The binder covered a surface of a BON domain-containing protein from Bacteroidota where a helix lay alongside a strand, with both ends of the target chain close by. The design was a minibinder of 88 residues.

Target sequence: MKGKIKIKVLEHLDKKWMNCFEGMEISYEGNNTILSGDIKDEAHLHGILNQIRDLNLKIISLNPSEK

Starting design: DEDIILLIVDLLQDFAKNGDEVYIEIPSDNELIVIITTKKSSKKKKKRAKKLIRKIEYEVSKKKRARIIEAVKKVDGDYLIWTLTIKI

Backbone model:
Amino acid sequence: MKGKIKIKVLEHLDKKWMNCFEGMEISYEGNNTILSGDIKDEAHLHGILNQIRDLNLKIISLNPSEK
Amino acid sequence: DEDIILLIVDLLQDFAKNGDEVYIEIPSDNELIVIITTKKSSKKKKKRAKKLIRKIEYEVSKKKRARIIEAVKKVDGDYLIWTLTIKI
Repeated sequence: MKGKIKIKVLEHLDKKWMNCFEGMEISYEGNNTILSGDIKDEAHLHGILNQIRDLNLKIISLNPSEK
Repeated sequence: DEDIILLIVDLLQDFAKNGDEVYIEIPSDNELIVIITTKKSSKKKKKRAKKLIRKIEYEVSKKKRARIIEAVKKVDGDYLIWTLTIKI
């Protein structure tokens, strides 16, 4: 597993939390948050998903791609 | 359940060269929806999409706590849209 991903998360996540999501950038779409970045491997994506869960955030959608 | 999300992301990455043809929606804690979109005019992409769908069905069938409850194909203008609903 290696490539780009966009993860849309419900509600606005303050950019000060950017360090919690290794290799991801925070942007916004309406009232929702977009986490975008390059996934190195399965463990990397698993860690991102765990951080989202630990912060009580809800995933709306995931858009994977090669680039 | 992160396990099923990781599996499906891996399968979709092999299909999605440009990042906007496939994605996952999560409407609730126990439901995933996989969306696959191709141009109607592309026989190659349609064939690849059907192979991807069969592979998703196969891998999901191996999971004890997941099953496909709906598979729908729709036409929207120049595109075909496959929607797979997975219950967890």

All structures and outcomes here, including every statement about binding, came from computation rather than experiment.

At the start, the binder's first helix rested against target Met1, Glu42, Leu45, His46 and Leu49, and its Glu2 formed a salt bridge with target Arg53. Binder Ile24 and Ile26 made backbone hydrogen bonds with target Leu62 and Ile60, respectively. Each trial was built on the running best and compared with it.

## Trial 1: Positions 2 and 26

E2M with I26L gave no predicted change, and neither was kept. In the binder's first helix, Met2 gave up the salt bridge but lay against target His46, Leu49, Asn50 and Arg53. Binder Leu26 reproduced the contacts of isoleucine. Nonpolar contact may have compensated for the missing charge pair.

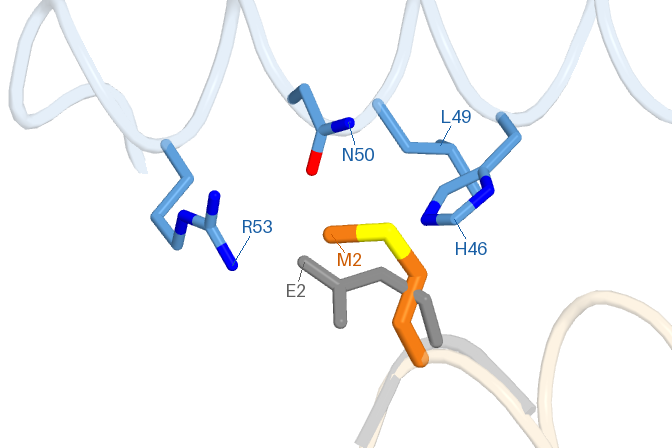
E2M beside target His46, Leu49, Asn50 and Arg53, with the old side chain gray, the new one orange and target residues blue. Only one of the repeated predictions is pictured each time, with dashes for its possible hydrogen bonds; the discussion ignores those that don't recur across predictions.

## Trial 2: Positions 6, 18 and 24

L6M, N18S and I24V together were computed to be unfavorable. Binder Met6 touched the same target residues as leucine, Val24 kept the backbone bond to target Leu62, and loop position 18 had no lasting contact before or after. Binder Val9 lost target Met1, but the contacts offered little explanation overall.

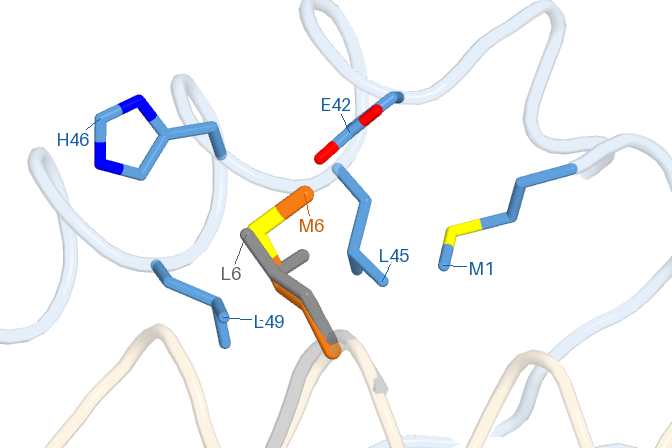
L6M among target Met1, Glu42, Leu45, His46 and Leu49.

## Trial 3: Positions 25 and 26

E25L with I26V was predicted to strengthen binding, and both entered the running best. Binder Leu25, like the glutamate before it, only grazed target Ile60 and Ser61. Just past the strand, Val26 kept its backbone bond and lay against target Ile59 and Ile60 instead of Ile59 and Leu62.

New hydrogen bonds joined the backbones of binder Gly19 and Val22 to target Asn63, and that of binder Gln13 to target Glu66. The pair may have let the strand and preceding loop settle closer, though neither change was tested alone.

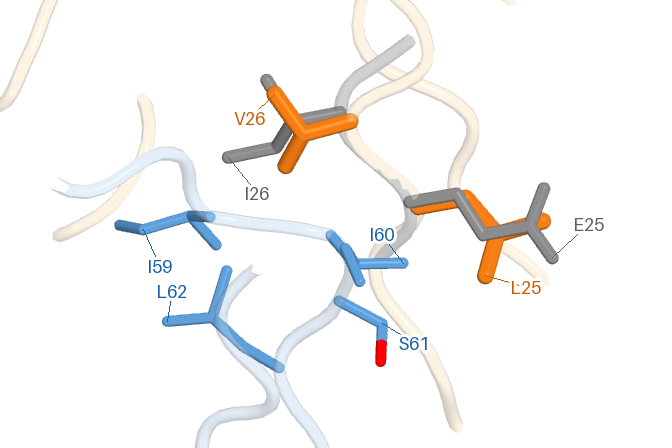
I26V and E25L beside target Ile59, Ile60, Ser61 and Leu62.

## Trial 4: Positions 13, 23 and 24

Q13M, Y23E and I24V left predicted binding about level and were not kept. In the binder's helix, Met13 traded glutamine's hydrogen bonds to target Lys2 and Glu66 for contact with target Gly3, Ile5, Ile39 and Pro64. Binder Glu23 added a hydrogen bond to target Asn63, while the smaller Val24 still paired with target Leu62. Gains and losses may have cancelled.

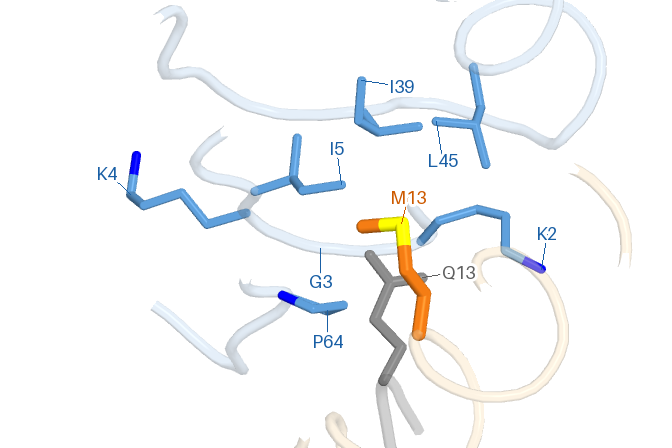
Q13M with target Lys2, Gly3, Lys4, Ile5, Ile39, Leu45 and Pro64.

## Trial 5: Positions 2 and 6

E2Q with L6D brought a large predicted loss. The variant could not be placed reliably on the target, so its contacts were unknown. Binder Leu6 had nestled among target Glu42, Leu45, His46 and Leu49, where aspartate would bury a charge near another acid. That was a plausible cause, although Gln2 also removed the charge paired with target Arg53.

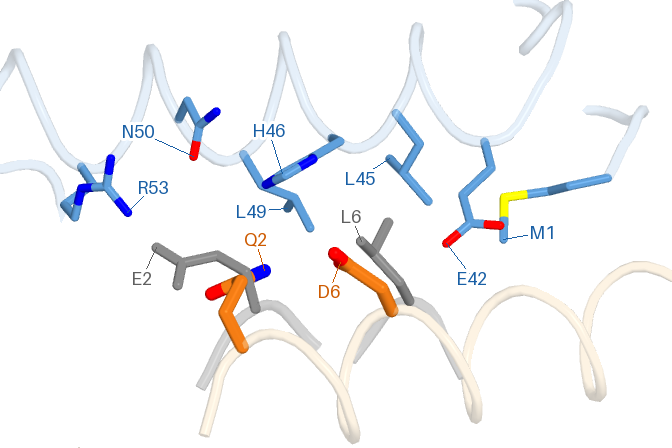
L6D and E2Q, laid onto the earlier design's pose, near target Glu42, Leu45, His46, Leu49 and Arg53.

## Trial 6: Positions 20 and 29

D20F and D29E were computed to be roughly neutral, leaving the running best in place. Binder position 20 had no stable target contact in either form. Glu29, also in a binder loop, lost aspartate's salt bridge to target Lys58, which suggested that this peripheral pairing contributed little.

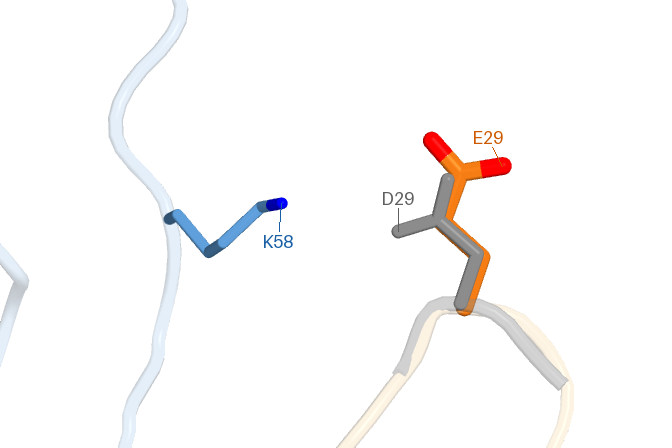
D29E with target Lys58.

## Trial 7: Positions 13, 14 and 24

Q13M, D14L and I24L underperformed by a wide margin in silico. Binder Met13 again reached target Gly3, Ile39 and Pro64, and Leu14 removed an acid from near target Glu66. Neither looked harmful. Binder Leu24 kept its backbone bond, but the helix lost contacts with target Glu42, Leu49 and Leu62. Leucine's different branching may have disturbed how helix and strand fitted together, though the cause was not isolated.

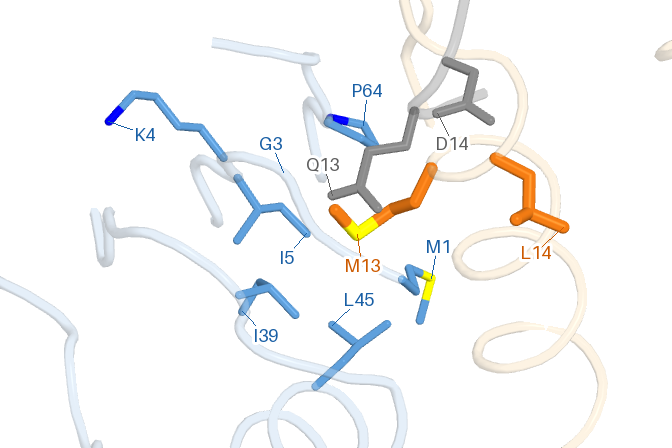
Q13M and D14L near target Met1, Gly3, Ile39 and Pro64.

## Trial 8: Positions 5, 16 and 25

I5K, A16V and L25I were predicted to weaken binding sharply. No trustworthy arrangement of the complex emerged. Binder Ile5 had rested on target Leu62, an oily neighbor poorly suited to lysine's charge. Binder Ala16 had sat against target Ser65 and Glu66, where valine might crowd, while position 25 had hardly met the target. Any of the changes could have contributed.

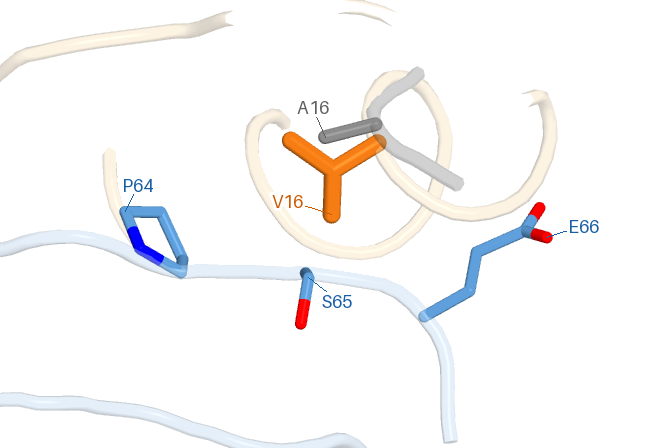
A16V, laid onto the earlier design's pose, beside target Pro64, Ser65 and Glu66.

## Trial 9: Positions 2, 13 and 23

E2I, Q13M and Y23E produced a predicted gain, and all were carried forward. Binder Ile2 exchanged the salt bridge for packing against target Leu49, Asn50 and Arg53, whose long side chain offers a nonpolar stretch. Binder Met13 gave up glutamine's hydrogen bonds and fitted against target Lys2, Gly3, Ile39 and Pro64. Glu23 touched target Asn63, as tyrosine had.

Trial 4 had shared Q13M and Y23E without a predicted gain. The difference therefore pointed to gaining Ile2, retaining Ile24, or both.

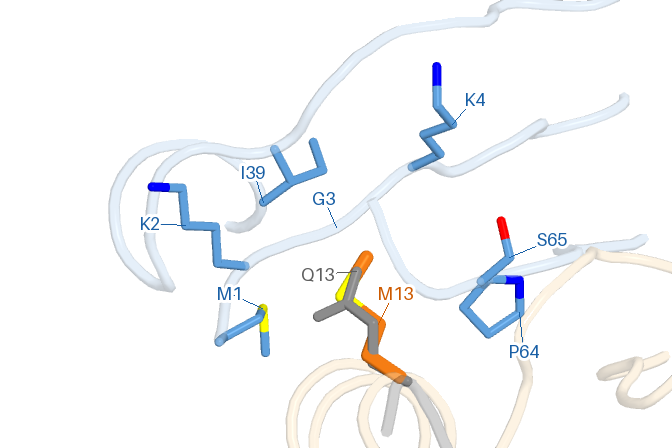
Q13M among target Met1, Lys2, Gly3, Ile39 and Pro64.

## Trial 10: Positions 16, 23 and 25

The combination of A16I, E23D and L25A underperformed in silico. Binder Ile16 spread over target Pro64, Ser65 and Glu66 but lacked alanine's backbone bond to Glu66. The shorter Asp23 only skimmed target Asn63, binder Gly19 lost its bond to that residue, and Ala25 remained marginal. Extra bulk in the loop apparently did not repay these losses.

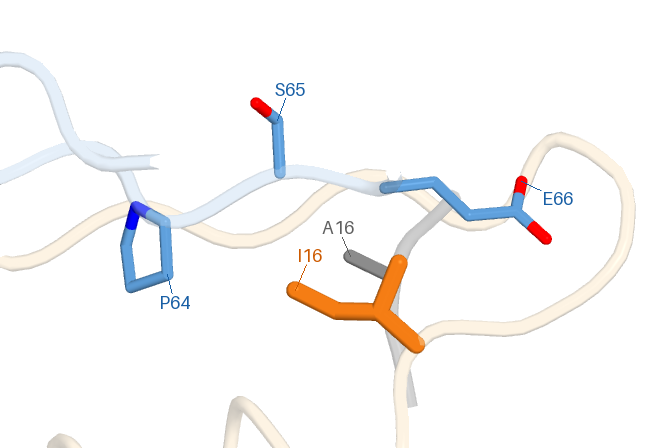
A16I beside target Pro64, Ser65 and Glu66.

## Trial 11: Positions 13, 23 and 25

A large predicted loss followed M13D, E23S and L25S. Binder Asp13 touched only target Met1, abandoning the site around Gly3, Ile39 and Pro64. Binder Ser23 lost most contact with target Asn63, and Ser25 stayed peripheral. A short, charged side chain probably suited position 13 poorly, although the serines may also have weakened the strand.

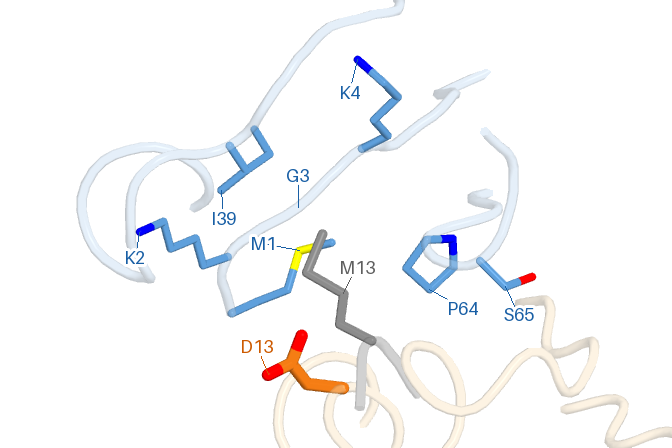
M13D near target Met1, Lys2, Gly3, Ile39 and Pro64.

## Trial 12: Positions 6 and 10

L6A with D10I was computed to be unfavorable. Binder Ala6 retained target His46 but no longer reached Glu42, Leu45 or Leu49. One helical turn along, Ile10 kept target Met1 and picked up Glu42 and Leu45. This nearby hydrophobic group seemingly could not replace the leucine, and the bonds from binder Gly19 and Val22 to target Asn63 also disappeared.

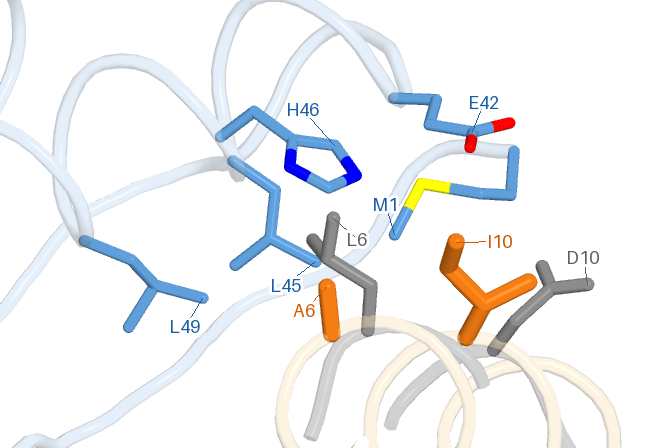
L6A and D10I against target Met1, Glu42, Leu45, His46 and Leu49.

## Trial 13: Positions 2, 6 and 17

I2D, L6M and K17N were predicted to weaken binding greatly. Binder Asp2 restored a salt bridge with target Arg53 but left Leu49 and Asn50, while Met6 lost target Glu42 and Leu45. In the binder's loop, Asn17 gained a hydrogen bond to the backbone of target Lys2. The new polar links evidently did not make up for thinner packing along the helix.

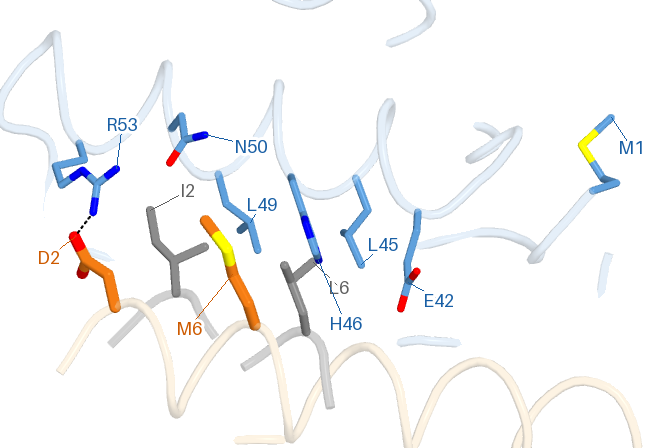
L6M and I2D with target Glu42, Leu45, His46, Leu49, Asn50 and Arg53.

## Trial 14: Positions 13, 17 and 22

M13V, K17E and V22R were computed to be strongly unfavorable. Binder Val13 merely brushed target Lys2 and Pro64, suggesting that this site needed reach as well as hydrophobicity. Binder Glu17 put an acid near target Glu66, though contact was faint. Arg22 kept its backbone bond to target Asn63 but lost valine's contact with Pro64.

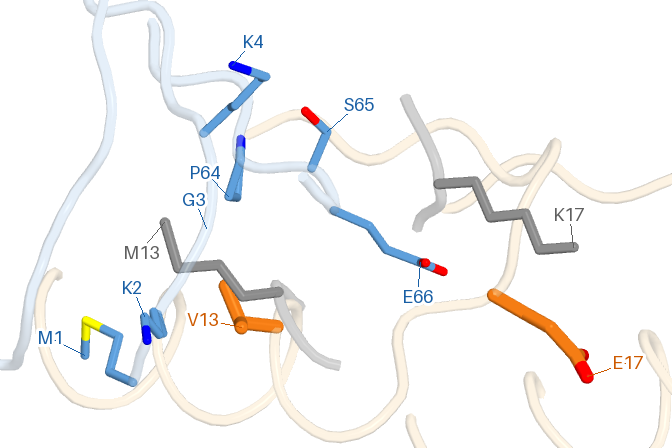
M13V and K17E near target Lys2, Gly3, Pro64, Ser65 and Glu66.

## Trial 15: Positions 18 and 24

N18L with I24V gave a predicted loss. Binder Leu18 made no persistent contact where asparagine had made only a faint one. Val24 still paired with target Leu62, but binder Val9 and Leu12 lost target contacts. No variant containing Val24 had come out ahead, hinting that isoleucine's extra carbon helped support the neighboring helix.

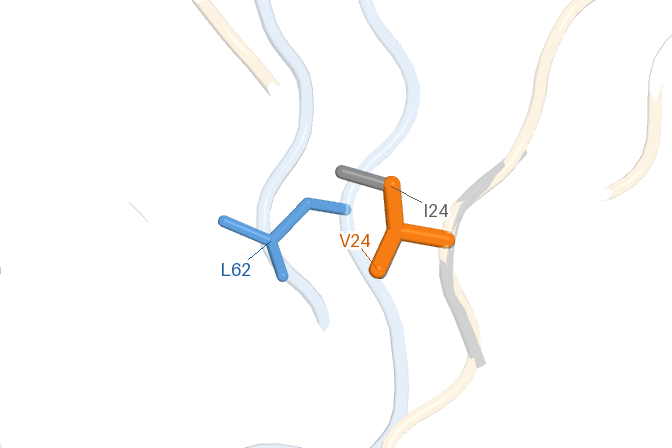
I24V beside target Leu62.

## Trial 16: Positions 10 and 23

D10Y and E23Q underperformed the running best in silico. Binder Tyr10 left target Met1 for Lys2, Asp41 and Glu42, hydrogen bonding to the backbone of Glu42. Binder Gln23 added a hydrogen bond to target Asn63, and salt bridges appeared elsewhere. Apart from reduced contact with target Met1, little in these interactions explained the result.

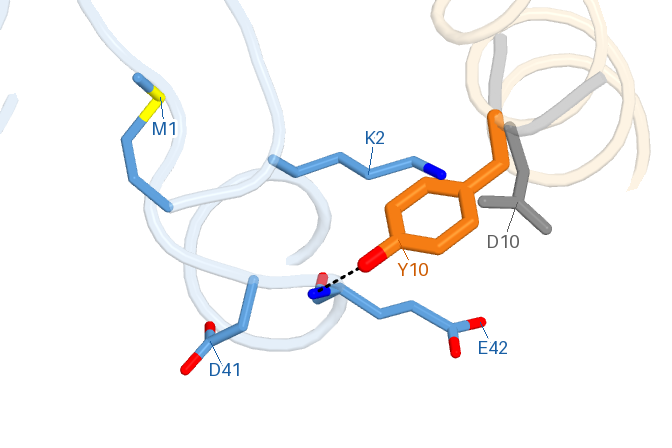
D10Y with target Met1, Lys2, Asp41 and Glu42.

## Trial 17: Positions 22 and 38

V22G with T38A was predicted to weaken binding. Binder Gly22 lost both the backbone bond to target Asn63 and the packing on Pro64, and binder Ala16 and Gly19 lost their bonds too. Glycine's flexibility probably loosened the start of the strand. Position 38, in the binder's second strand, stayed clear of the target but could have affected the fold.

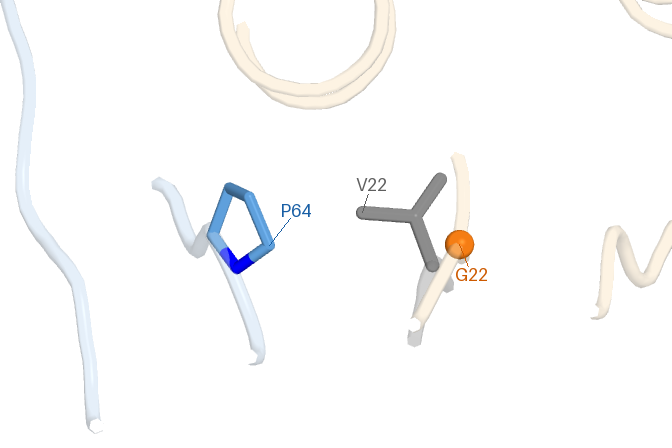
V22G beside target Pro64.

## Trial 18: Positions 6, 23 and 24

L6P, E23K and I24S resulted in a large predicted loss. Binder Pro6 lost target Glu42 and Leu45, and Lys23 scarcely reached target Asn63. Ser24 added hydrogen bonds but no longer packed against target Leu62. The binder shifted, and Ile2 lost its target contacts. Proline, which lacks a backbone amide hydrogen, may have distorted the helix while serine thinned the hydrophobic center.

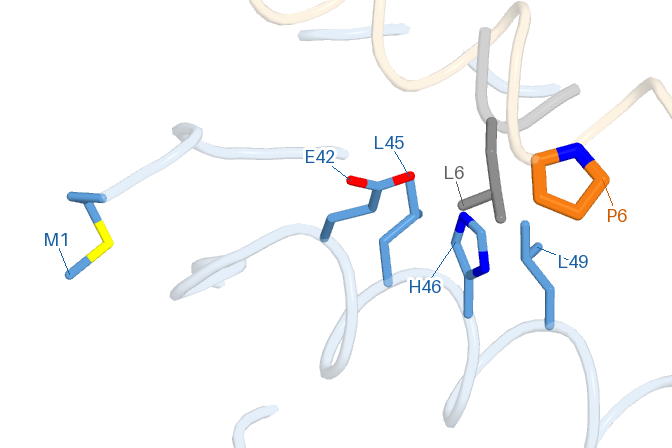
L6P among target Met1, Glu42, Leu45, His46 and Leu49.

## The resulting design

The overall best came from trial 9 and carried E2I, Q13M, Y23E, E25L and I26V. It far outperformed the starting design in silico, with a confidently predicted interface.

Final design: DIDIILLIVDLLMDFAKNGDEVEILVPSDNELIVIITTKKSSKKKKKRAKKLIRKIEYEVSKKKRARIIEAVKKVDGDYLIWTLTIKI

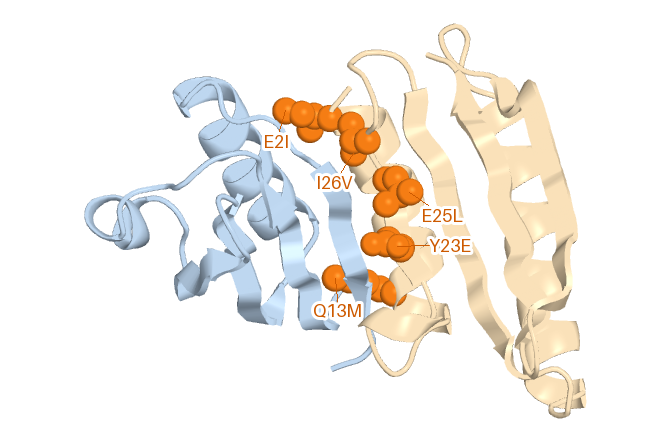
The final complex, with the target pale blue, the binder pale orange and side chains differing from the start as orange spheres.

## What the target wanted from a binder

The predictions favored a hydrophobic helix face beside a strand paired with the target's backbone, although grouped changes left individual contributions uncertain. On the binder's helix, they favored Leu6 against target Leu45, His46 and Leu49, flanked by nonpolar Ile2, Ile5 and Val9. Position 13 was best served by a long side chain, with methionine reaching target Ile39 and Pro64.

Along the binder's strand, the predictions favored branched, nonpolar Val22, Ile24 and Val26, whose backbones bonded to target Asn63, Leu62 and Ile60, respectively. The best design also had glutamate at 23, leucine at 25 despite little direct contact, and a small alanine at 16.

Predicted losses accompanied every replacement of binder Leu6, lysine at 5, aspartate at 2, short side chains at 13, bulk at 16, and glycine or arginine at 22. No substitute for Ile24 appeared in an improved design. The predictions did not favor giving up nonpolar packing for extra hydrogen bonds or salt bridges.